# Design review of a minibinder against a Bacteroidales DUF2693 protein

The starting design is a 92-residue minibinder that lays two helices against a DUF2693 domain-containing protein from Bacteroidales. All structures and binding outcomes here are computed, and none has been measured.

Target, possibly one domain of the protein: MTVNINMKFIHRYSKNLSCIILAETARGWKVSQTETFVNSRKKPKVTIQYYDKIWFDDQKGQWVANNQQ

Starting design: QEEEDERLIREYLRDNREIIIRAIRRYRAVQAAGQLGEEEAESLQEYLENRINQFVTHATAFVRYRLPGISRRRLRRMVRRFRRRVRRRFNQ

Backbone model:
Amino acid sequence: MTVNINMKFIHRYSKNLSCIILAETARGWKVSQTETFVNSRKKPKVTIQYYDKIWFDDQKGQWVANNQQ
Amino acid sequence: QEEEDERLIREYLRDNREIIIRAIRRYRAVQAAGQLGEEEAESLQEYLENRINQFVTHATAFVRYRLPGISRRRLRRMVRRFRRRVRRRFNQ
Repeated sequence: MTVNINMKFIHRYSKNLSCIILAETARGWKVSQTETFVNSRKKPKVTIQYYDKIWFDDQKGQWVANNQQ
Repeated sequence: QEEEDERLIREYLRDNREIIIRAIRRYRAVQAAGQLGEEEAESLQEYLENRINQFVTHATAFVRYRLPGISRRRLRRMVRRFRRRVRRRFNQ
């Protein structure tokens, strides 16, 4: 699968963890990562994260594409 | 079954520990060669801690997926052990 800017991903093991691709880097991808807190008054936590390409691998990656449009 | 989930968790943590160690060693090599830009001014220790924290978020998601009834105390113990093992390996 080809990863592109603005693609959205959800974590393979938690629907409360997601990211959107902001830019390509030499080693992989810069993303905006969002963590939500179900059953909590906590606001979503949004951070900038840098991931190597392996995190988005179709078989071994923990980020699963969630961009159906 | 719970025994299988615990085995899968141990394998997951081991595999991701190796990924972090490889990333740290590569960062150290690039730094020693003087090839880091000024904008990549993270110390080696800061880089290590940031990668550990990033992984802990993902590991927590995996452990809760496999053991949804896990106590917060047990989960915290697993995370603490993982952090310790990465740091120990980094200092060798």

On the binder's second helix, His58 hydrogen-bonds to target His11 and Tyr51, Phe55 rests on target Trp55, and Phe62 and Tyr65 meet target Tyr13. The first helix reaches target Gln62 through Tyr12 and Asn16. Each step mutates the parent, meaning the best binder so far.

Step 1. Arginine 26 goes to glutamate, histidine 58 to arginine and phenylalanine 62 to tyrosine. Arg26 lies near target Arg27, His58 among target His11, Tyr51, Trp55 and Trp63, and Phe62 on target Tyr13. On this prediction, the mutations would make binding weaker. No reliable pose emerges, but a long, charged arginine may suit that aromatic site poorly.

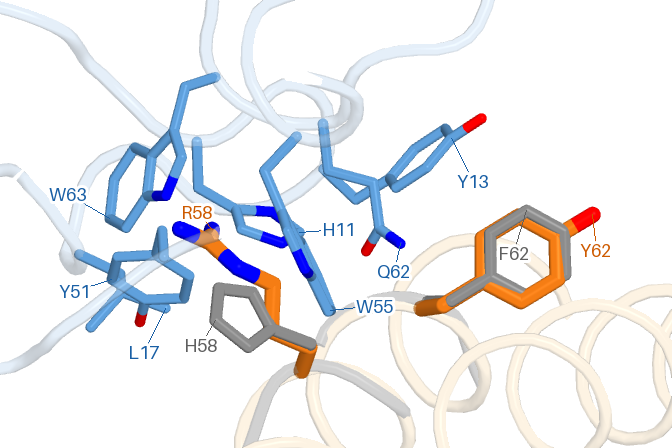
Histidine 58 to arginine and phenylalanine 62 to tyrosine (old gray, new orange) on the parent's pose, with target His11, Tyr13 and Trp55 in blue. In every panel, a dashed line is a polar contact in that particular model; some don't hold up in repeat predictions, and the text doesn't count them.

Step 2. Alanine 23 goes to valine, glutamine 45 to phenylalanine and phenylalanine 62 to isoleucine. Only Phe62 has a steady partner, target Tyr13. I'd call this a predicted winner for binding, and it becomes the parent. Val23 reaches target Trp55, Ile62 adds target His11, and Tyr65 gains target Ser14 and Lys15. Broader packing probably helps.

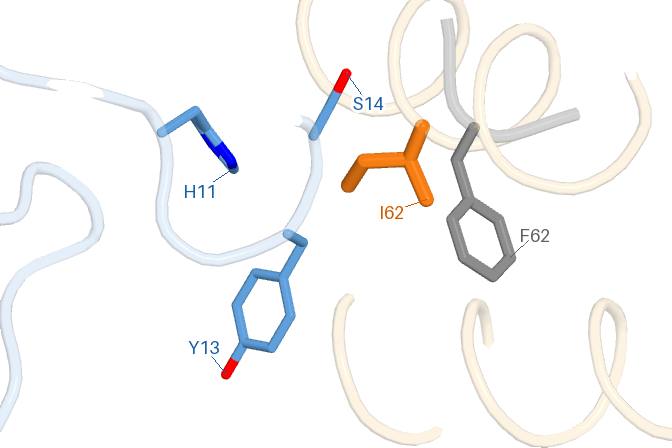
Phenylalanine 62 to isoleucine, with target His11, Tyr13 and Ser14.

Step 3. Arginine 17 goes to glutamine, alanine 41 to glutamate and isoleucine 62 to phenylalanine. Only Ile62 engages the target, at His11 and Tyr13. What these mutations do to modelled binding is weaken it. Phe62 misses target His11 and Tyr65 loses its added contacts, which may explain the drop.

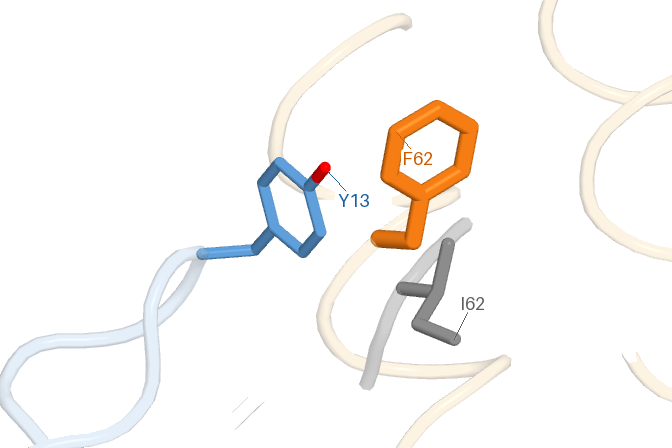
Isoleucine 62 to phenylalanine, with target Tyr13.

Step 4. Isoleucine 62, against target His11 and Tyr13, goes to phenylalanine alone. The variant shows reduced predicted binding. The same contacts disappear, suggesting that the branched side chain fits this parent better than a ring.

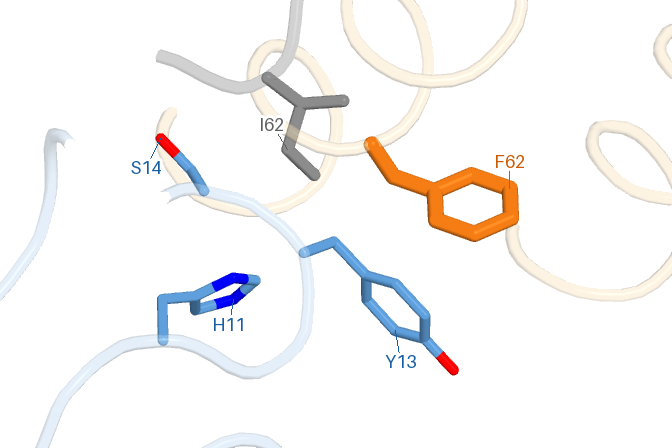
Isoleucine 62 to phenylalanine, with target His11, Tyr13 and Ser14.

Step 5. Asparagine 16, which grazes target Tyr13 and Gln62 from the first helix, goes to leucine. Benchmarked against the parent, the variant ranks higher for predicted binding and replaces it. Leu16 meets target Trp55, Asp15 hydrogen-bonds to target Tyr13, and Ile19 gains target Gly61 and Gln62. A nonpolar side chain seems to seat this helix better.

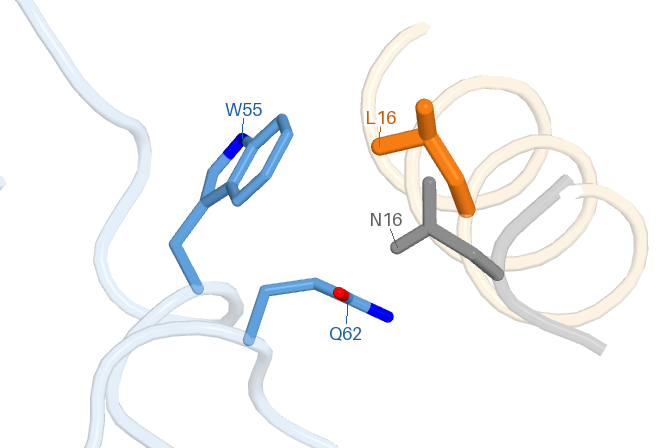
Asparagine 16 to leucine, with target Trp55 and Gln62.

Step 6. Glutamate 18 goes to proline, alanine 41 to glutamate and leucine 44 to phenylalanine. None of the old residues holds a target contact. Computed binding is tighter, and all three mutations carry forward. Pro18 touches target Lys60 and Arg22 forms a salt bridge with target Asp52, although Leu16 leaves target Trp55. The gain may come from the first helix resettling.

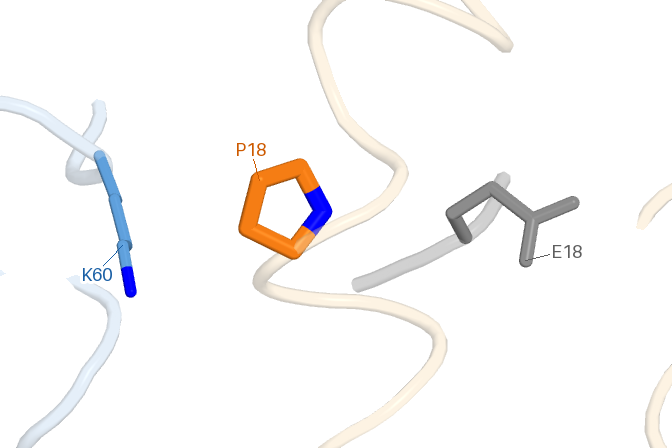
Glutamate 18 to proline, with target Lys60.

Step 7. Isoleucine 19 goes to proline, threonine 57 to isoleucine and histidine 58 to serine. Ile19 covers target Ile54, Trp55, Lys60 and Gly61, Thr57 touches target Leu17, and His58 fills the aromatic site. On this prediction, binding would be far weaker. There is no dependable pose, though proline could distort the first helix.

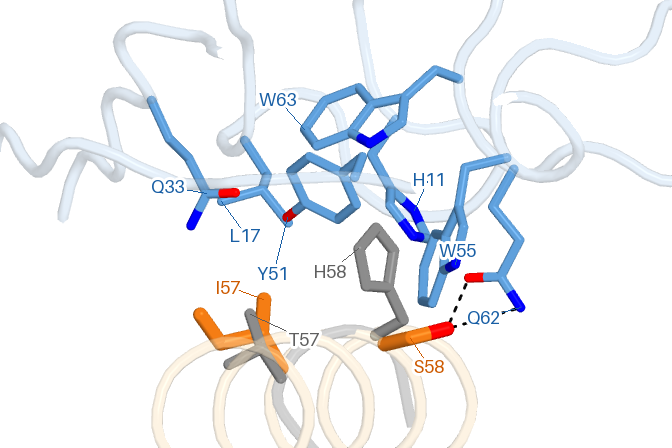
Histidine 58 to serine and threonine 57 to isoleucine, with target His11, Leu17 and Trp55.

Step 8. Glutamate 39 goes to lysine, glutamate 40 to aspartate and tyrosine 65 to leucine. In the binder's loop, Glu39 touches target Tyr50 and Glu40 is free, while Tyr65 meets target Tyr13. I'd call this about neutral for predicted binding, and the parent stays. Lys39 lets go, but Asp40 makes a backbone hydrogen bond with target Tyr50 and Leu65 finds target Ser14, so gains and losses may cancel.

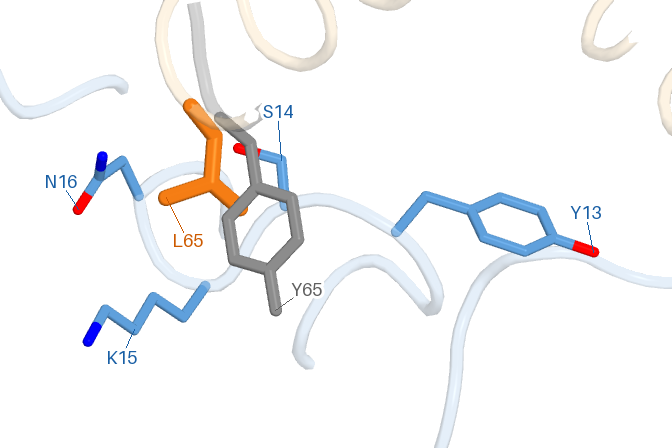
Tyrosine 65 to leucine, with target Tyr13, Ser14 and Lys15.

Step 9. Aspartate 15, glutamine 54 and tyrosine 65 all go to asparagine. Asp15 brushes target Tyr13, Tyr65 rests on it, and Gln54 hydrogen-bonds to the target's Tyr50 backbone while lying against its Tyr51. The effect on modelled binding is to weaken it greatly. The pose is uncertain, but the shorter Asn54 may not reach that strand.

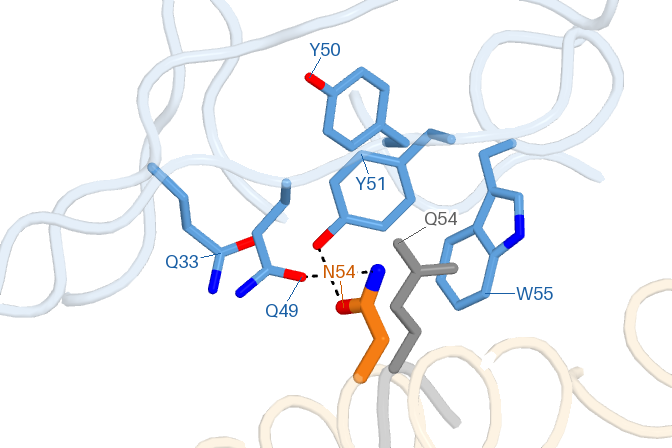
Glutamine 54 to asparagine, with target Gln49, Tyr50 and Tyr51.

Step 10. Isoleucine 19 goes to valine, glutamate 40 to glutamine and phenylalanine 55 to leucine. Ile19 and Phe55 share target Trp55, and Glu40 has no steady partner. The variant shows sharply reduced predicted binding. Gln40 reaches target Tyr50 and both smaller residues keep target Trp55, but Val19 loses target Ile54, Lys60 and Gly61. Lost hydrophobic bulk is a likely cause.

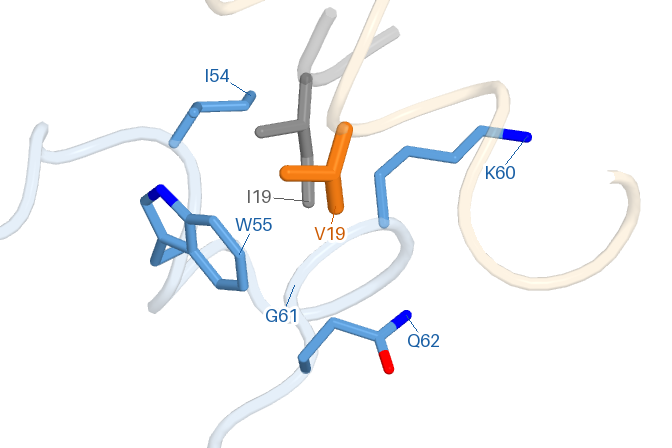
Isoleucine 19 to valine, with target Ile54, Trp55 and Lys60.

Step 11. Proline 18 goes to alanine, glutamate 39 to lysine and glutamate 40 to arginine. Pro18 touches target Lys60, and Glu39 target Tyr50. Against the parent, the variant ranks lower for predicted binding. None of the new residues makes steady contact, and the pose shifts, breaking Arg22's salt bridge to target Asp52, which plausibly contributes.

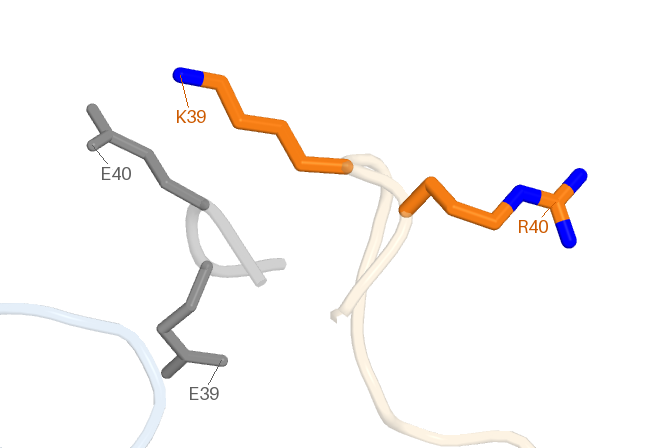
Glutamate 39 to lysine and glutamate 40 to arginine, with no target residue near enough to draw.

Step 12. Isoleucine 19, spanning target Ile54, Trp55, Lys60 and Gly61, goes to proline alone. Computed binding is much weaker. Pro19 retains only target Trp55, as valine does, suggesting that this site needs isoleucine's reach.

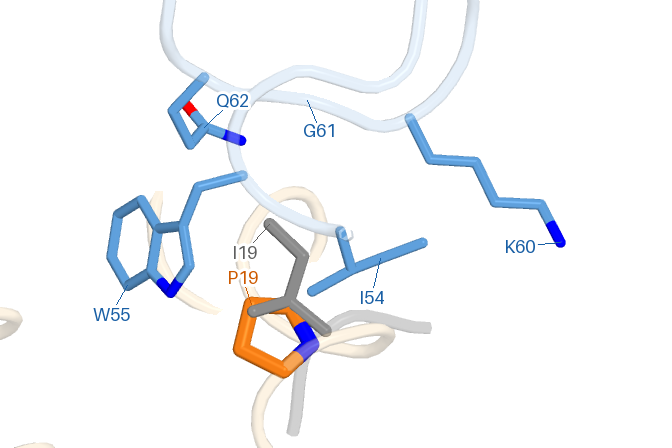
Isoleucine 19 to proline, with target Ile54, Trp55 and Lys60.

Step 13. Glutamine 35 goes to arginine, glutamate 40 to lysine and arginine 51 to asparagine. Gln35 skims target Arg27, and Arg51 hydrogen-bonds to the backbone of target Tyr50. On this prediction, the mutations would make binding far weaker. None of the replacements engages the target, and Glu39 leaves target Tyr50. A looser hold on that strand may be responsible.

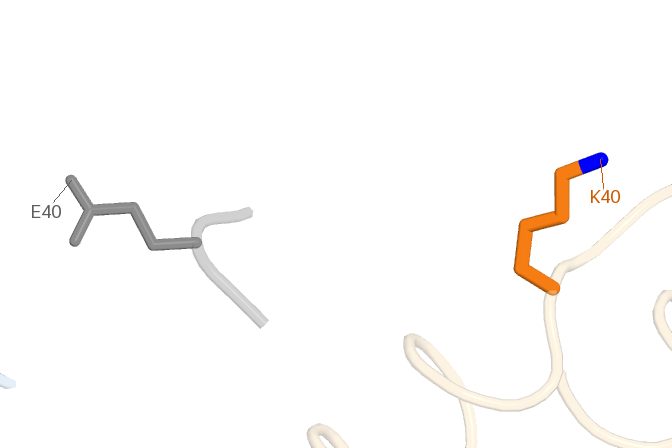
Glutamate 40 to lysine, with no target residue near enough to draw.

Step 14. Histidine 58, hydrogen-bonded to target His11 and Tyr51, goes to serine alone. I'd call this a heavy loser for predicted binding. No trustworthy pose shows why, but in this parent serine apparently cannot replace the ring's contacts.

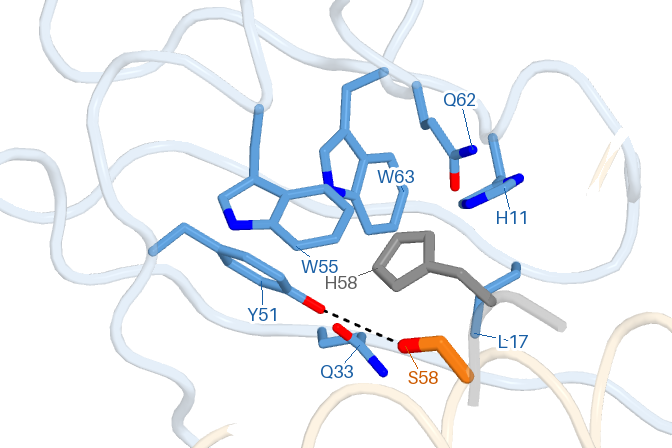
Histidine 58 to serine, with target His11, Tyr51, Trp55 and Trp63.

Step 15. Leucine 16 goes to lysine, arginine 22 to phenylalanine and arginine 26 to lysine. Leu16 touches target Gln62, and both arginines pair with target Asp52. What this does to expected binding is weaken it severely. The pose is unresolved, but phenylalanine cannot form a salt bridge, and Lys16 puts charge where a nonpolar residue seems to help.

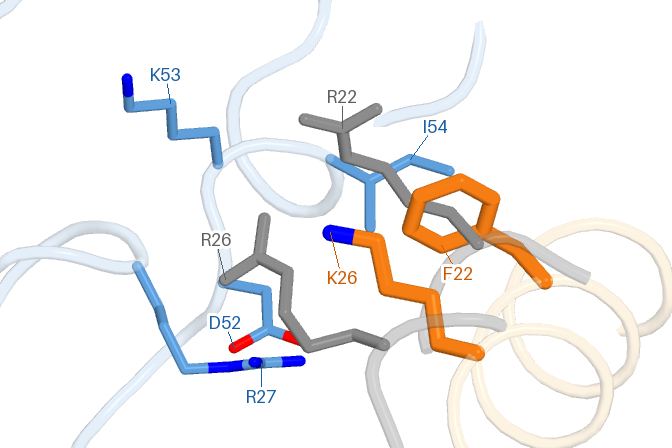
Arginine 22 to phenylalanine and arginine 26 to lysine, with target Arg27, Asp52 and Ile54.

Step 16. Glutamate 41 goes to leucine, glutamine 54 to phenylalanine and tyrosine 65 to methionine. Glu41 is free, Gln54 holds target Tyr50 and Tyr51, and Tyr65 meets target Tyr13. The variant shows greatly reduced predicted binding and no reliable pose. As in step 9, losing Gln54's hydrogen bond is a suspect, though both steps also replace Tyr65.

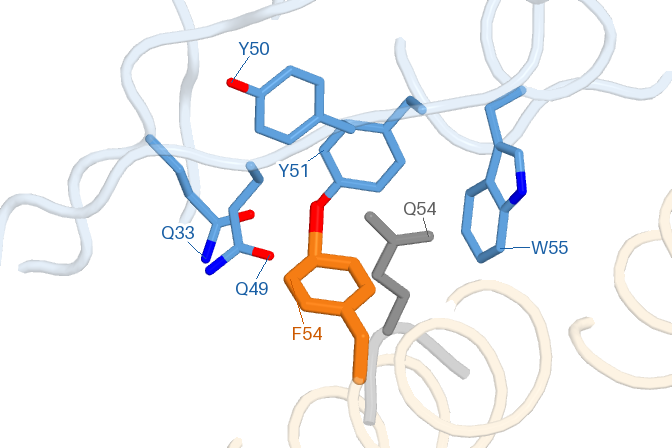
Glutamine 54 to phenylalanine, with target Gln49, Tyr50 and Tyr51.

Step 17. Threonine 57 goes to isoleucine, histidine 58 to serine and isoleucine 62 to phenylalanine. Thr57 touches target Leu17, His58 occupies the aromatic site, and Ile62 by now touches only target Tyr13. Benchmarked against the parent, the variant ranks far higher for predicted binding and is kept. Ile57 meets target Leu17, Ser58 hydrogen-bonds to target His11 and touches target Trp55, and Phe62 rests on target Tyr13. Tyr12 also gains target Tyr13 and Gln62. Ser58 and Phe62 each lose when tried alone, so the benefit appears to depend on context. Perhaps the small serine lets its enlarged neighbours settle against the target.

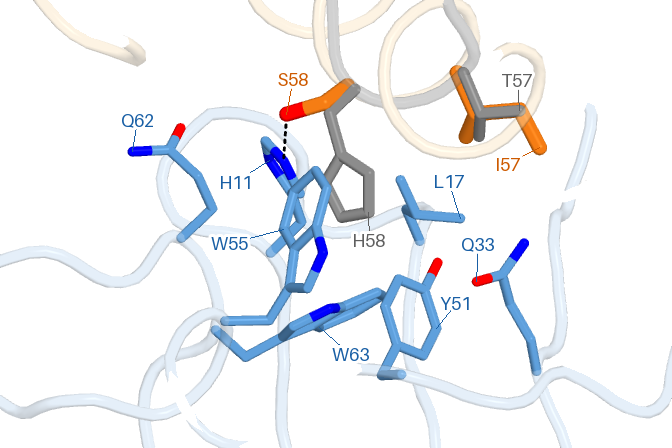
Histidine 58 to serine and threonine 57 to isoleucine, with target His11, Leu17 and Trp55.

The step 17 design is the best overall, with a confidently modelled interface and predicted binding far above the start. It carries Leu16, Pro18, Val23, Glu41, Phe44, Phe45, Ile57 and Ser58, with Phe62 restored.

Final design: QEEEDERLIREYLRDLRPIIIRVIRRYRAVQAAGQLGEEEEESFFEYLENRINQFVISATAFVRYRLPGISRRRLRRMVRRFRRRVRRRFNQ

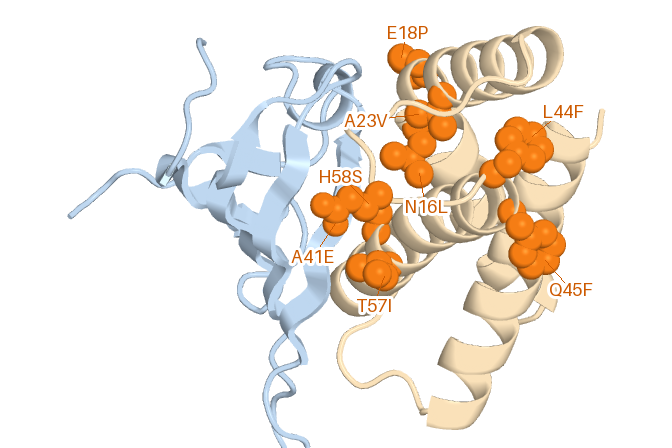
The final complex, with the target pale blue, the binder pale orange and side chains that differ from the start as orange spheres.

The predictions favor a binder that covers target Trp55 with substantial hydrophobic side chains, Ile19 and Phe55, with leucine nearby at 16. They also favor polar anchors, though no step isolates them: Arg22 and Arg26 against target Asp52, and Gln54 against the backbone of target Tyr50. Aromatic Tyr12, Phe62 and Tyr65 gather around target Tyr13, and Ile57 gives target Leu17 a nonpolar partner. Ile57, Ser58 and Phe62 are best kept as a set. The predictions argue against shrinking position 19 or introducing Ser58 alone and, less conclusively, against replacing Arg51 or Gln54 or putting positive charge at position 40.